# Mutations in a minibinder against immunity protein Imm1

The target, immunity protein Imm1 from Actinomycetes: MMALAGLGDSPPCRDHGDRQRDSVGRMSVRAGLWSGLPDFDSAEHRYRVVACPADVDLLIEALGVPGCNDATLEHFGRDTDDEGECDHSVVLAVRGAWGYLHYVDPDFSGWPVGDERAPHVNEAYTDFPPGVGVPLEVLRALVLEFLETARRPDAVRWYTEADLFPSWRTRRSAIPD

The starting binder, 63 residues long: MTILKFIKLKKKVFERLEKSGGEDNPRLKAIFDSYIESKKDGFLSPRDFFQDNYEEIEKALKE

Predicted complex (target, then binder):
């Protein structure tokens, strides 16, 4: 039923279980891309489906266009039928020659151990801590592994929240958990 | 809030504001403007801001 443009309309985490046993798209990702933020008069939020390495290349190219803020990836292969909600998120950004990735699922939240030379991304919408930027070929490998496995990539070492944000746990104004 | 809840809530806020720049939701727009000012100061992280203003954000999203 989904035309190419329509293939990006369905949330990948909600209804994939209705597919036939020879279903298509279980190894695919919906990417939601923001550009133009924080100016809502010119901002755009668009979806695309990423299903193969060529789609990953096009996604990374799109993220590198000036004005593209980030993309949030949701993998169609993860089962969400019990709760109706996607249980993970992968956020990507590209700034110059540097790639950024934040992986989140119920058991883990973290960023690649990256290069000190990569800039700190601290923008109105898009945020990545210092030290987590990687070369674009590394970003590509991470996205490909996520596409193929629907799980946290193993190709890099990872910082956890505690590694990067220890002060929030000791500040009076920090959010209690 | 958990990081996943924060990411999803932030996305909801930005999606709601995209519709009309917030003209049809002045409460949410005011919260967003406060968020931008808070981010310039760097006093609160984005997650802390959304946590501190959670109830107001949720109320505004229902409008």
């Amino acid at each position: 039923m989904m035309a190419l443009a329509g293939l990006g309309d369905s949330p990948p985490c909600r209804d994939h279980g209705d597919r036939q046993r020879d279903s298509v798209g279980r190894m695919s990702v919906r990417a939601g891309l923001w550009s133009g933020l924080p100016d809502f008069d010119s901002a755009e939020h668009r979806y695309r489906v990423v299903a193969c390495p060529a789609d990953v290349d096009l996604l990374i190219e799109a993220l590198g266009v000036p004005g593209c803020n980030d993309a949030t990836l949701e993998h169609f292969g993860r089962d969400t039928d019990d709760e109706g909600e996607c249980d993970h998120s992968v956020v990507l950004a590209v700034r110059g020659a540097w790639g950024y990735l934040h992986y989140v699922d119920p058991d883990f939240s973290g960023w690649p151990v990256g290069d000190e030379r990569a800039p700190h991304v601290n923008e109105a919408y898009t945020d990545f801590p210092p030290g987590v930027g990687v070369p674009l070929e590394v970003l590509r490998a991470l996205v490909l592994e996520f596409l193929e496995t629907a799980r946290r990539p193993d190709a890099v070492r990872w910082y956890t929240e505690a590694d990067l944000f220890p002060s929030w746990r000791t500040r009076r104004s920090a959010i209690p958990d | 809030m958990t990081i996943l809840k924060f990411i999803k809530l932030k996305k909801k806020v930005f999606e709601r504001l995209e519709k009309s720049g917030g003209e049809d939701n002045p409460r949410l727009k005011a919260i967003f403007d406060s968020y931008i000012e808070s981010k310039k100061d760097g006093f609160l992280s984005p997650r802390d801001f959304f946590q501190d203003n959670y109830e107001e954000i949720e109320k505004a999203l229902k409008e």

The site included a hydrophobic patch (target Trp34, Leu37, Phe40 and Tyr125), a strand surface around target Val104, and acidic loops spanning target Glu85 to His88 and Asn122 to Asp127. The binder's first helix made most of the contacts, its second met target Phe40 and the Asn122 loop, and its third reached target Glu161. All structures and effects on binding described here were computed, and none was tested experimentally.

## 1. L4V, K8R, L17E and D48E

Combining L4V, K8R and L17E in helix 1 with D48E in helix 3 gave a poorer predicted binder, so the starting design remained the parent. The pose shifted, Val4 lost the leucine's contacts with target Asp87, His88 and Val104, and Glu17 gave up target Phe40. New salt bridges from Arg8 to target Asp81 and Glu83 apparently did not compensate.

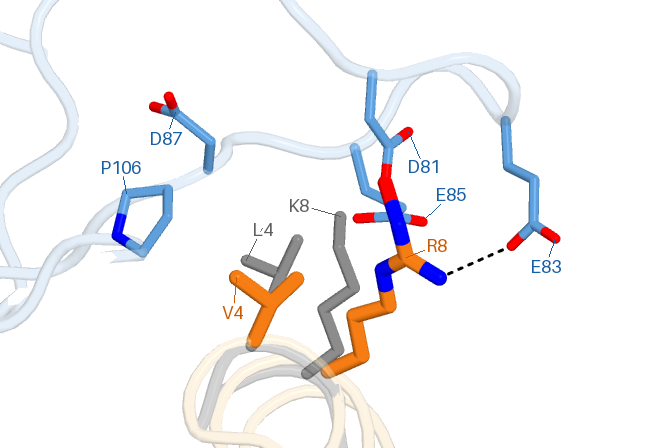
L4V and K8R near target Asp81, Glu83, Asp87 and Pro106, with the old binder laid onto the new pose (old side chains gray, new ones orange, target residues blue). Throughout, dashed lines are the polar contacts of just the one model drawn; the text counts only contacts that most of the models share.

## 2. G21N

The loop mutation G21N was predicted to weaken binding and was dropped. Gly21 had only grazed target Phe40, and asparagine merely grazed target Phe40 and Asp41. These contacts did not explain the loss.

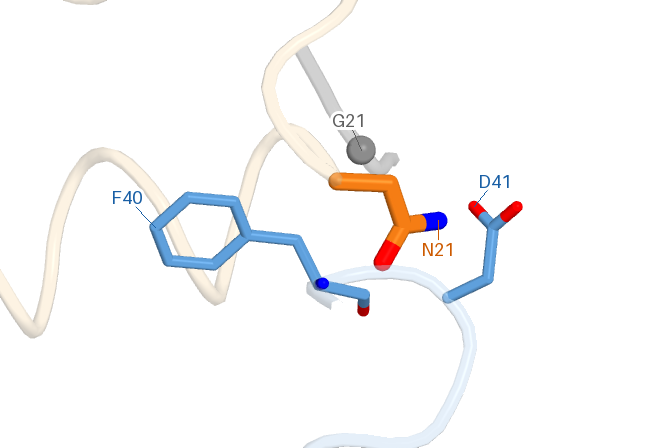
G21N beside target Phe40 and Asp41.

## 3. E18A

With E18A in helix 1, predicted affinity rose, and this mutant became the parent. Alanine lost the glutamate's hydrogen bond to the target His45 backbone but stayed against target Trp34, which binder Glu15 now also contacted. A nonpolar side chain probably suited this aromatic surface better than a carboxylate, which is costly to shield from water.

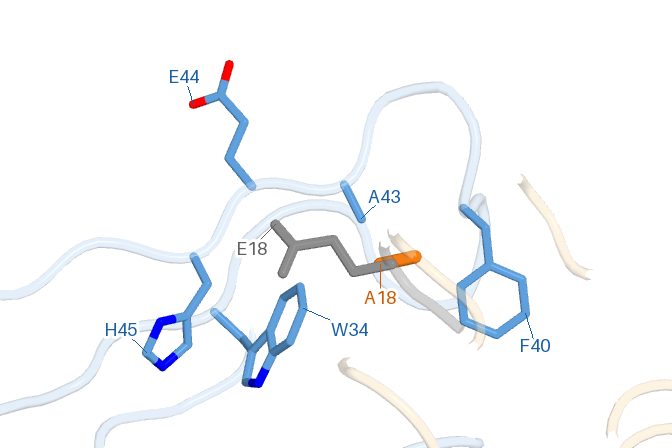
E18A with target Trp34, Phe40, Ala43 and His45.

## 4. L4V

On its own, L4V in helix 1 was inferior by the score and was not kept. Leu4 had rested against target Asp87, His88 and Ser89, whereas valine met target Val104 and Asp105. The shorter side chain seemed unable to fill the space beside the target's Asp87 loop.

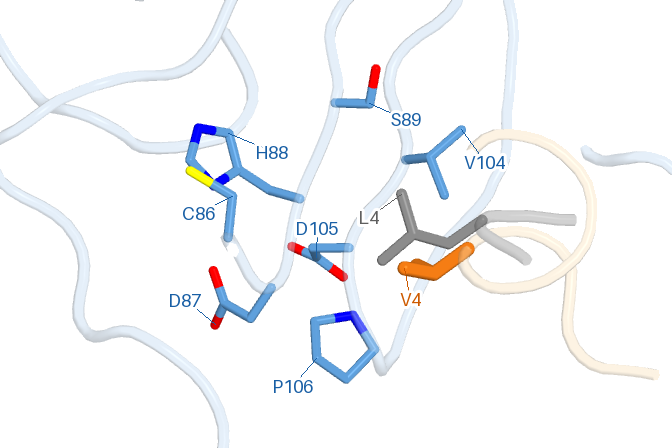
L4V among target Asp87, His88, Ser89, Val104 and Asp105.

## 5. K11L, F14E, G21A and R47K

The mutant carrying K11L, F14E, G21A and R47K was a far poorer predicted binder and was discarded. In helix 1, Glu14 lost the phenylalanine's contacts with target Leu37 and Phe40, and in helix 3, Lys47 lacked the arginine's salt bridge to target Glu161. Leu11 and Ala21 gained contact with target Thr72 and Asp41, respectively. Charge in the hydrophobic patch was a plausible cause, though not an isolated one.

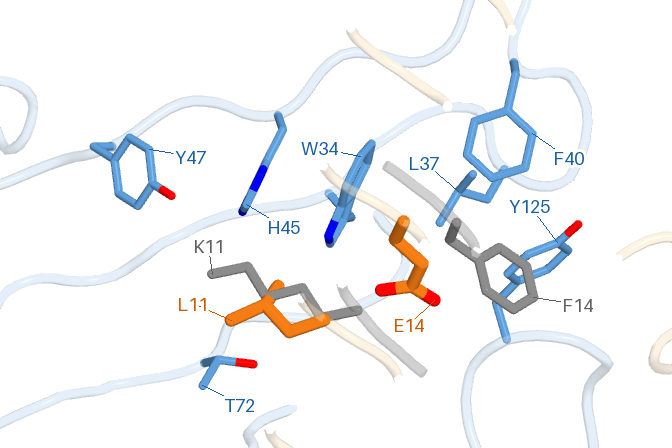
F14E and K11L with target Trp34, Leu37, Phe40, Thr72 and Tyr125.

## 6. F14Y

Predicted affinity fell sharply with F14Y alone, and the parent kept Phe14. Phenylalanine had nestled among target Leu37, Phe40 and Tyr125, of which tyrosine retained only Tyr125. Since the side chains differ by just a hydroxyl, the patch probably had little room for an added polar group.

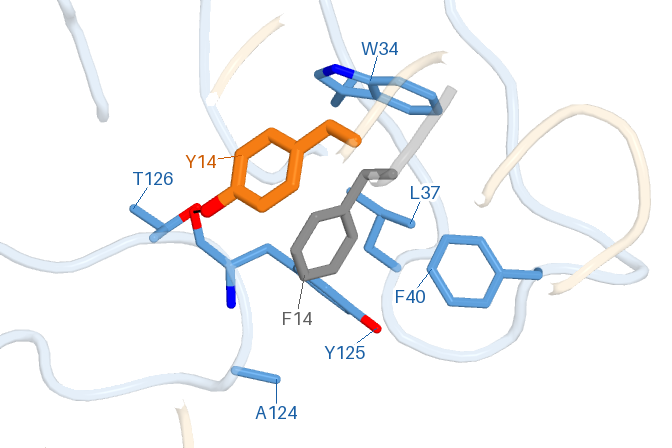
F14Y with target Trp34, Leu37, Phe40 and Tyr125.

## 7. F43Y

F43Y, in the loop before helix 3, was predicted to be tolerated, with no clear gain, and was not adopted. Phe43 had only brushed target Arg172, while tyrosine lay against target Arg171 and made a backbone hydrogen bond to it. The added contacts evidently counted for little.

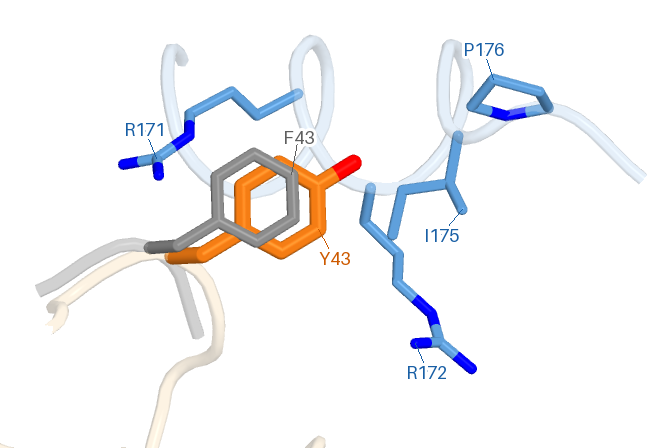
F43Y near target Arg171 and Arg172.

## 8. K39I

In helix 2, K39I was predicted to be severely damaging and was rejected. Lys39 had formed a salt bridge with target Asp127 and hydrogen bonds to target Asn122 and the Glu123 backbone. Isoleucine held no lasting contact, presumably because it lacked both the reach and the charged amine that suited this acidic loop.

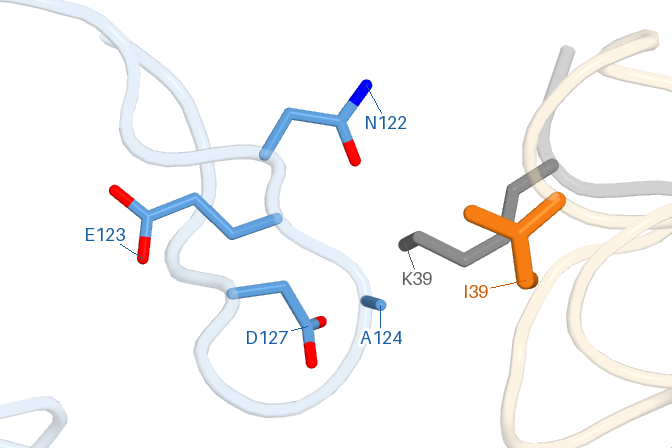
K39I with target Asn122, Glu123, Ala124 and Asp127.

## 9. K10Y, F14M, P46T and Q51W

Together, K10Y, F14M, P46T and Q51W were far inferior by the score, leaving the parent unchanged. Tyr10 preserved the hydrogen bond to the target Tyr125 backbone, Met14 still spanned the hydrophobic patch, and Trp51 in helix 3 newly reached target Trp168 and Arg172. However, the pose shifted, and binder Leu4 and Ile36 lost target Ser89 and Ala124, respectively. The contacts singled out no one mutation.

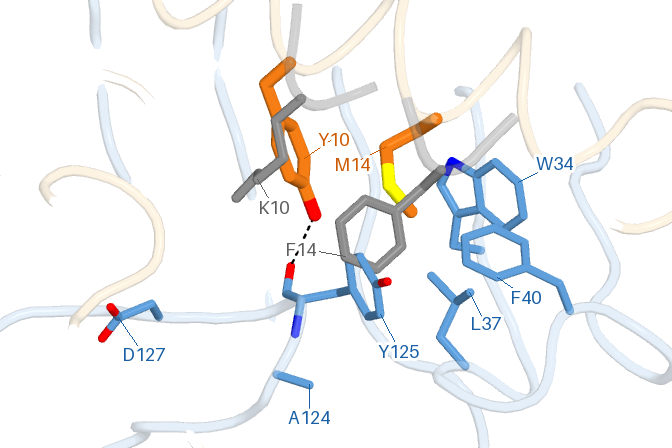
F14M and K10Y with target Trp34, Leu37, Phe40 and Tyr125.

## 10. F14A, E15D, F32L and F43M

The combination of F14A, E15D, F32L and F43M was predicted to weaken binding greatly and was set aside. Ala14 touched target Trp34 but gave up target Leu37, Phe40 and Tyr125. Asp15 traded target Trp34 for a hydrogen bond to target His45, and Leu32 in helix 2 stayed on target Phe40. Losing the Phe14 ring likely left a gap, although the other mutations may have contributed.

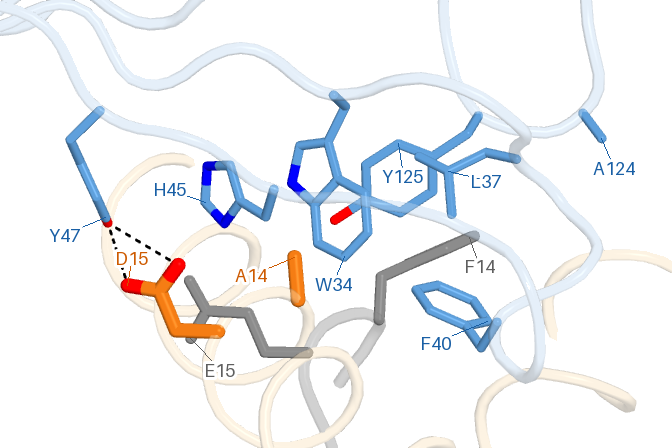
F14A and E15D with target Trp34, Phe40, His45 and Tyr125.

## 11. K8H

K8H in helix 1 made a poorer predicted binder, so Lys8 stayed. Histidine kept the hydrogen bond to the target Cys86 backbone and leaned on target Glu85, but lost the lysine's salt bridge to that residue. A mostly neutral ring was probably a weaker partner for the carboxylate.

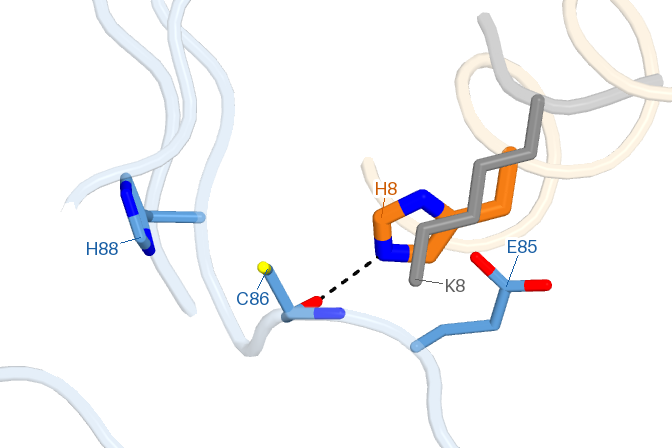
K8H beside target Glu85, Cys86 and His88.

## 12. L44P

Predicted affinity was essentially unchanged by the loop mutation L44P, which was not carried forward. Leu44 had only skimmed target Arg172, and proline made no persistent contact, consistent with a position at the fringe of the interface.

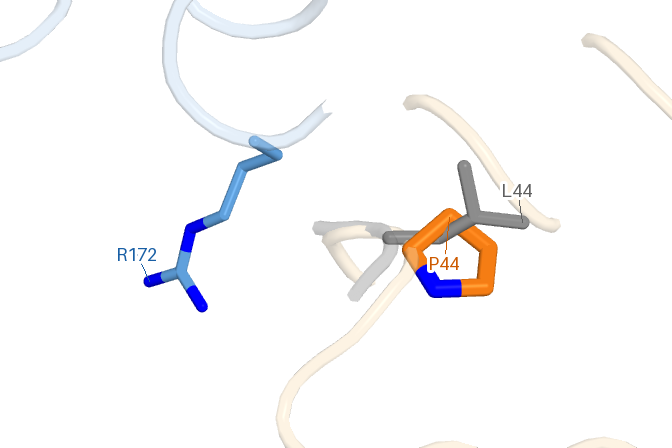
L44P near target Arg172.

## 13. K8G, F14Y, I36V and D52I

With K8G, F14Y, I36V and D52I, predicted affinity fell steeply, and the parent was retained. The pose shifted, Gly8 lost the links to target Glu85 and Cys86, and Tyr14 again held only target Tyr125. Val36 remained on target Ala124, while Ile52 reached target Trp168. F14Y had caused a large predicted loss alone and may have been sufficient here.

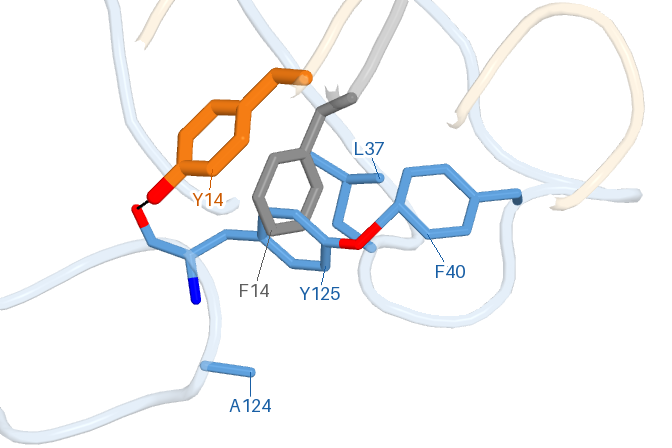
F14Y with target Leu37, Phe40, Ala124 and Tyr125.

## 14. I3L

Near the start of helix 1, I3L was inferior by the score and was dropped. Ile3 had contacted target Val104 and Glu161, whereas leucine contacted target Val104 and Ser109. The different branching may have fitted the strand surface less well, but this small exchange offered no firm explanation.

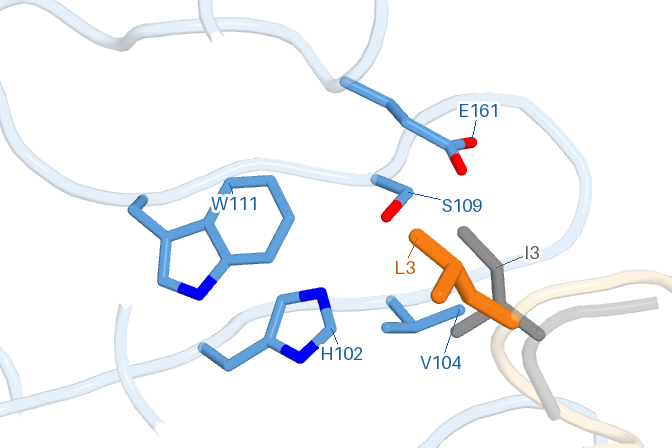
I3L among target His102, Val104, Ser109 and Glu161.

## 15. K11Q

K11Q in helix 1 was predicted to be advantageous and joined E18A in the parent. Lys11 had made only glancing contact with target Trp34, His45, Tyr47 and Tyr125. Glutamine settled against target Thr72 and hydrogen-bonded to it, while binder Glu15 gained a hydrogen bond to target His45. A neutral amide appeared to suit these surroundings better than a charge without a steady partner.

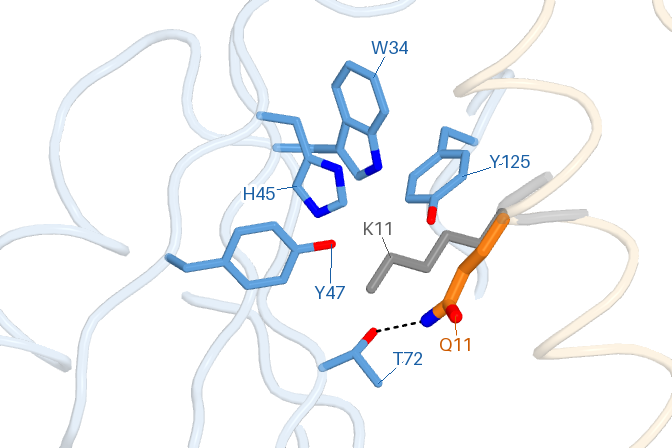
K11Q with target Trp34, His45, Tyr47 and Thr72.

## 16. I3V, A18V, G22P and L44M

The mutant with I3V, A18V, G22P and L44M was superior by the score, and all four mutations were kept. Val18 extended the alanine's contact with target Trp34 to target Phe40 and Ala43, and Pro22, in a loop, newly met target Phe40. Val3 retained target Val104 and Ser109 but lost target Glu161, and Met44 made no stable contact. Fuller coverage of the hydrophobic patch was a plausible reason, though no mutation was tested separately.

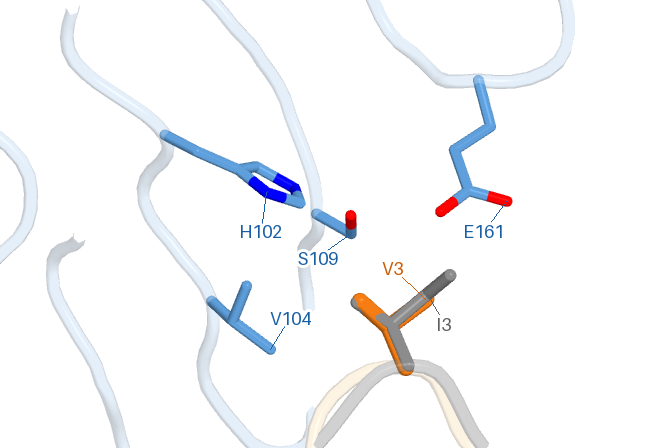
I3V among target His102, Val104, Ser109 and Glu161.

## The final design

The best design was mutant 16, carrying I3V, K11Q, E18V, G22P and L44M relative to the start. It was a far better predicted binder than the starting design, and its interface was modeled with confidence.

Final sequence: MTVLKFIKLKQKVFERLVKSGPEDNPRLKAIFDSYIESKKDGFMSPRDFFQDNYEEIEKALKE

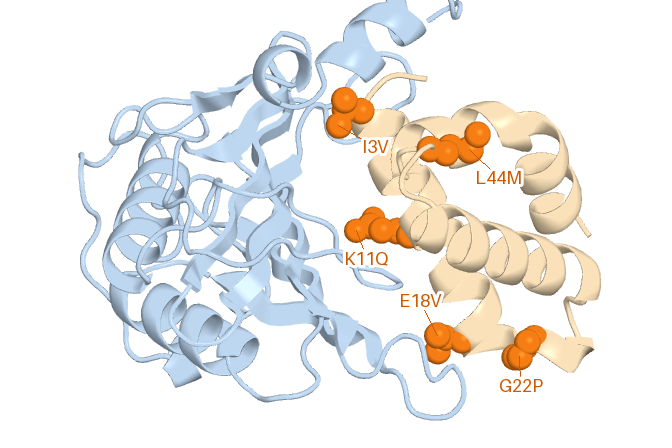
The final complex, with the target pale blue, the binder pale orange and side chains that differ from the start as orange spheres.

## What this target wants from a binder

The predictions favored nonpolar coverage of target Trp34, Leu37, Phe40 and Tyr125, centered on binder Phe14 and surrounded by binder Leu17, Val18, Pro22 and Phe32. Every mutant that replaced Phe14 fared far worse, even with tyrosine alone. At binder position 18, alanine was preferred to glutamate, while valine was tested only alongside other mutations.

Around this patch, the predictions favored binder Lys39 facing target Asp127, binder Lys8 facing target Glu85, and a neutral binder Gln11 bonded to target Thr72. Binder position 4 did better with leucine than valine, and position 3 appeared to suit a beta-branched side chain. Binder Arg47 paired with target Glu161, though its contribution was never isolated.

The changes to avoid were adding polarity at binder position 14, removing the charge at 8 or 39, shortening Leu4, and placing leucine at 3 or asparagine at 21. Single mutations at binder loop positions 43 and 44 made little predicted difference.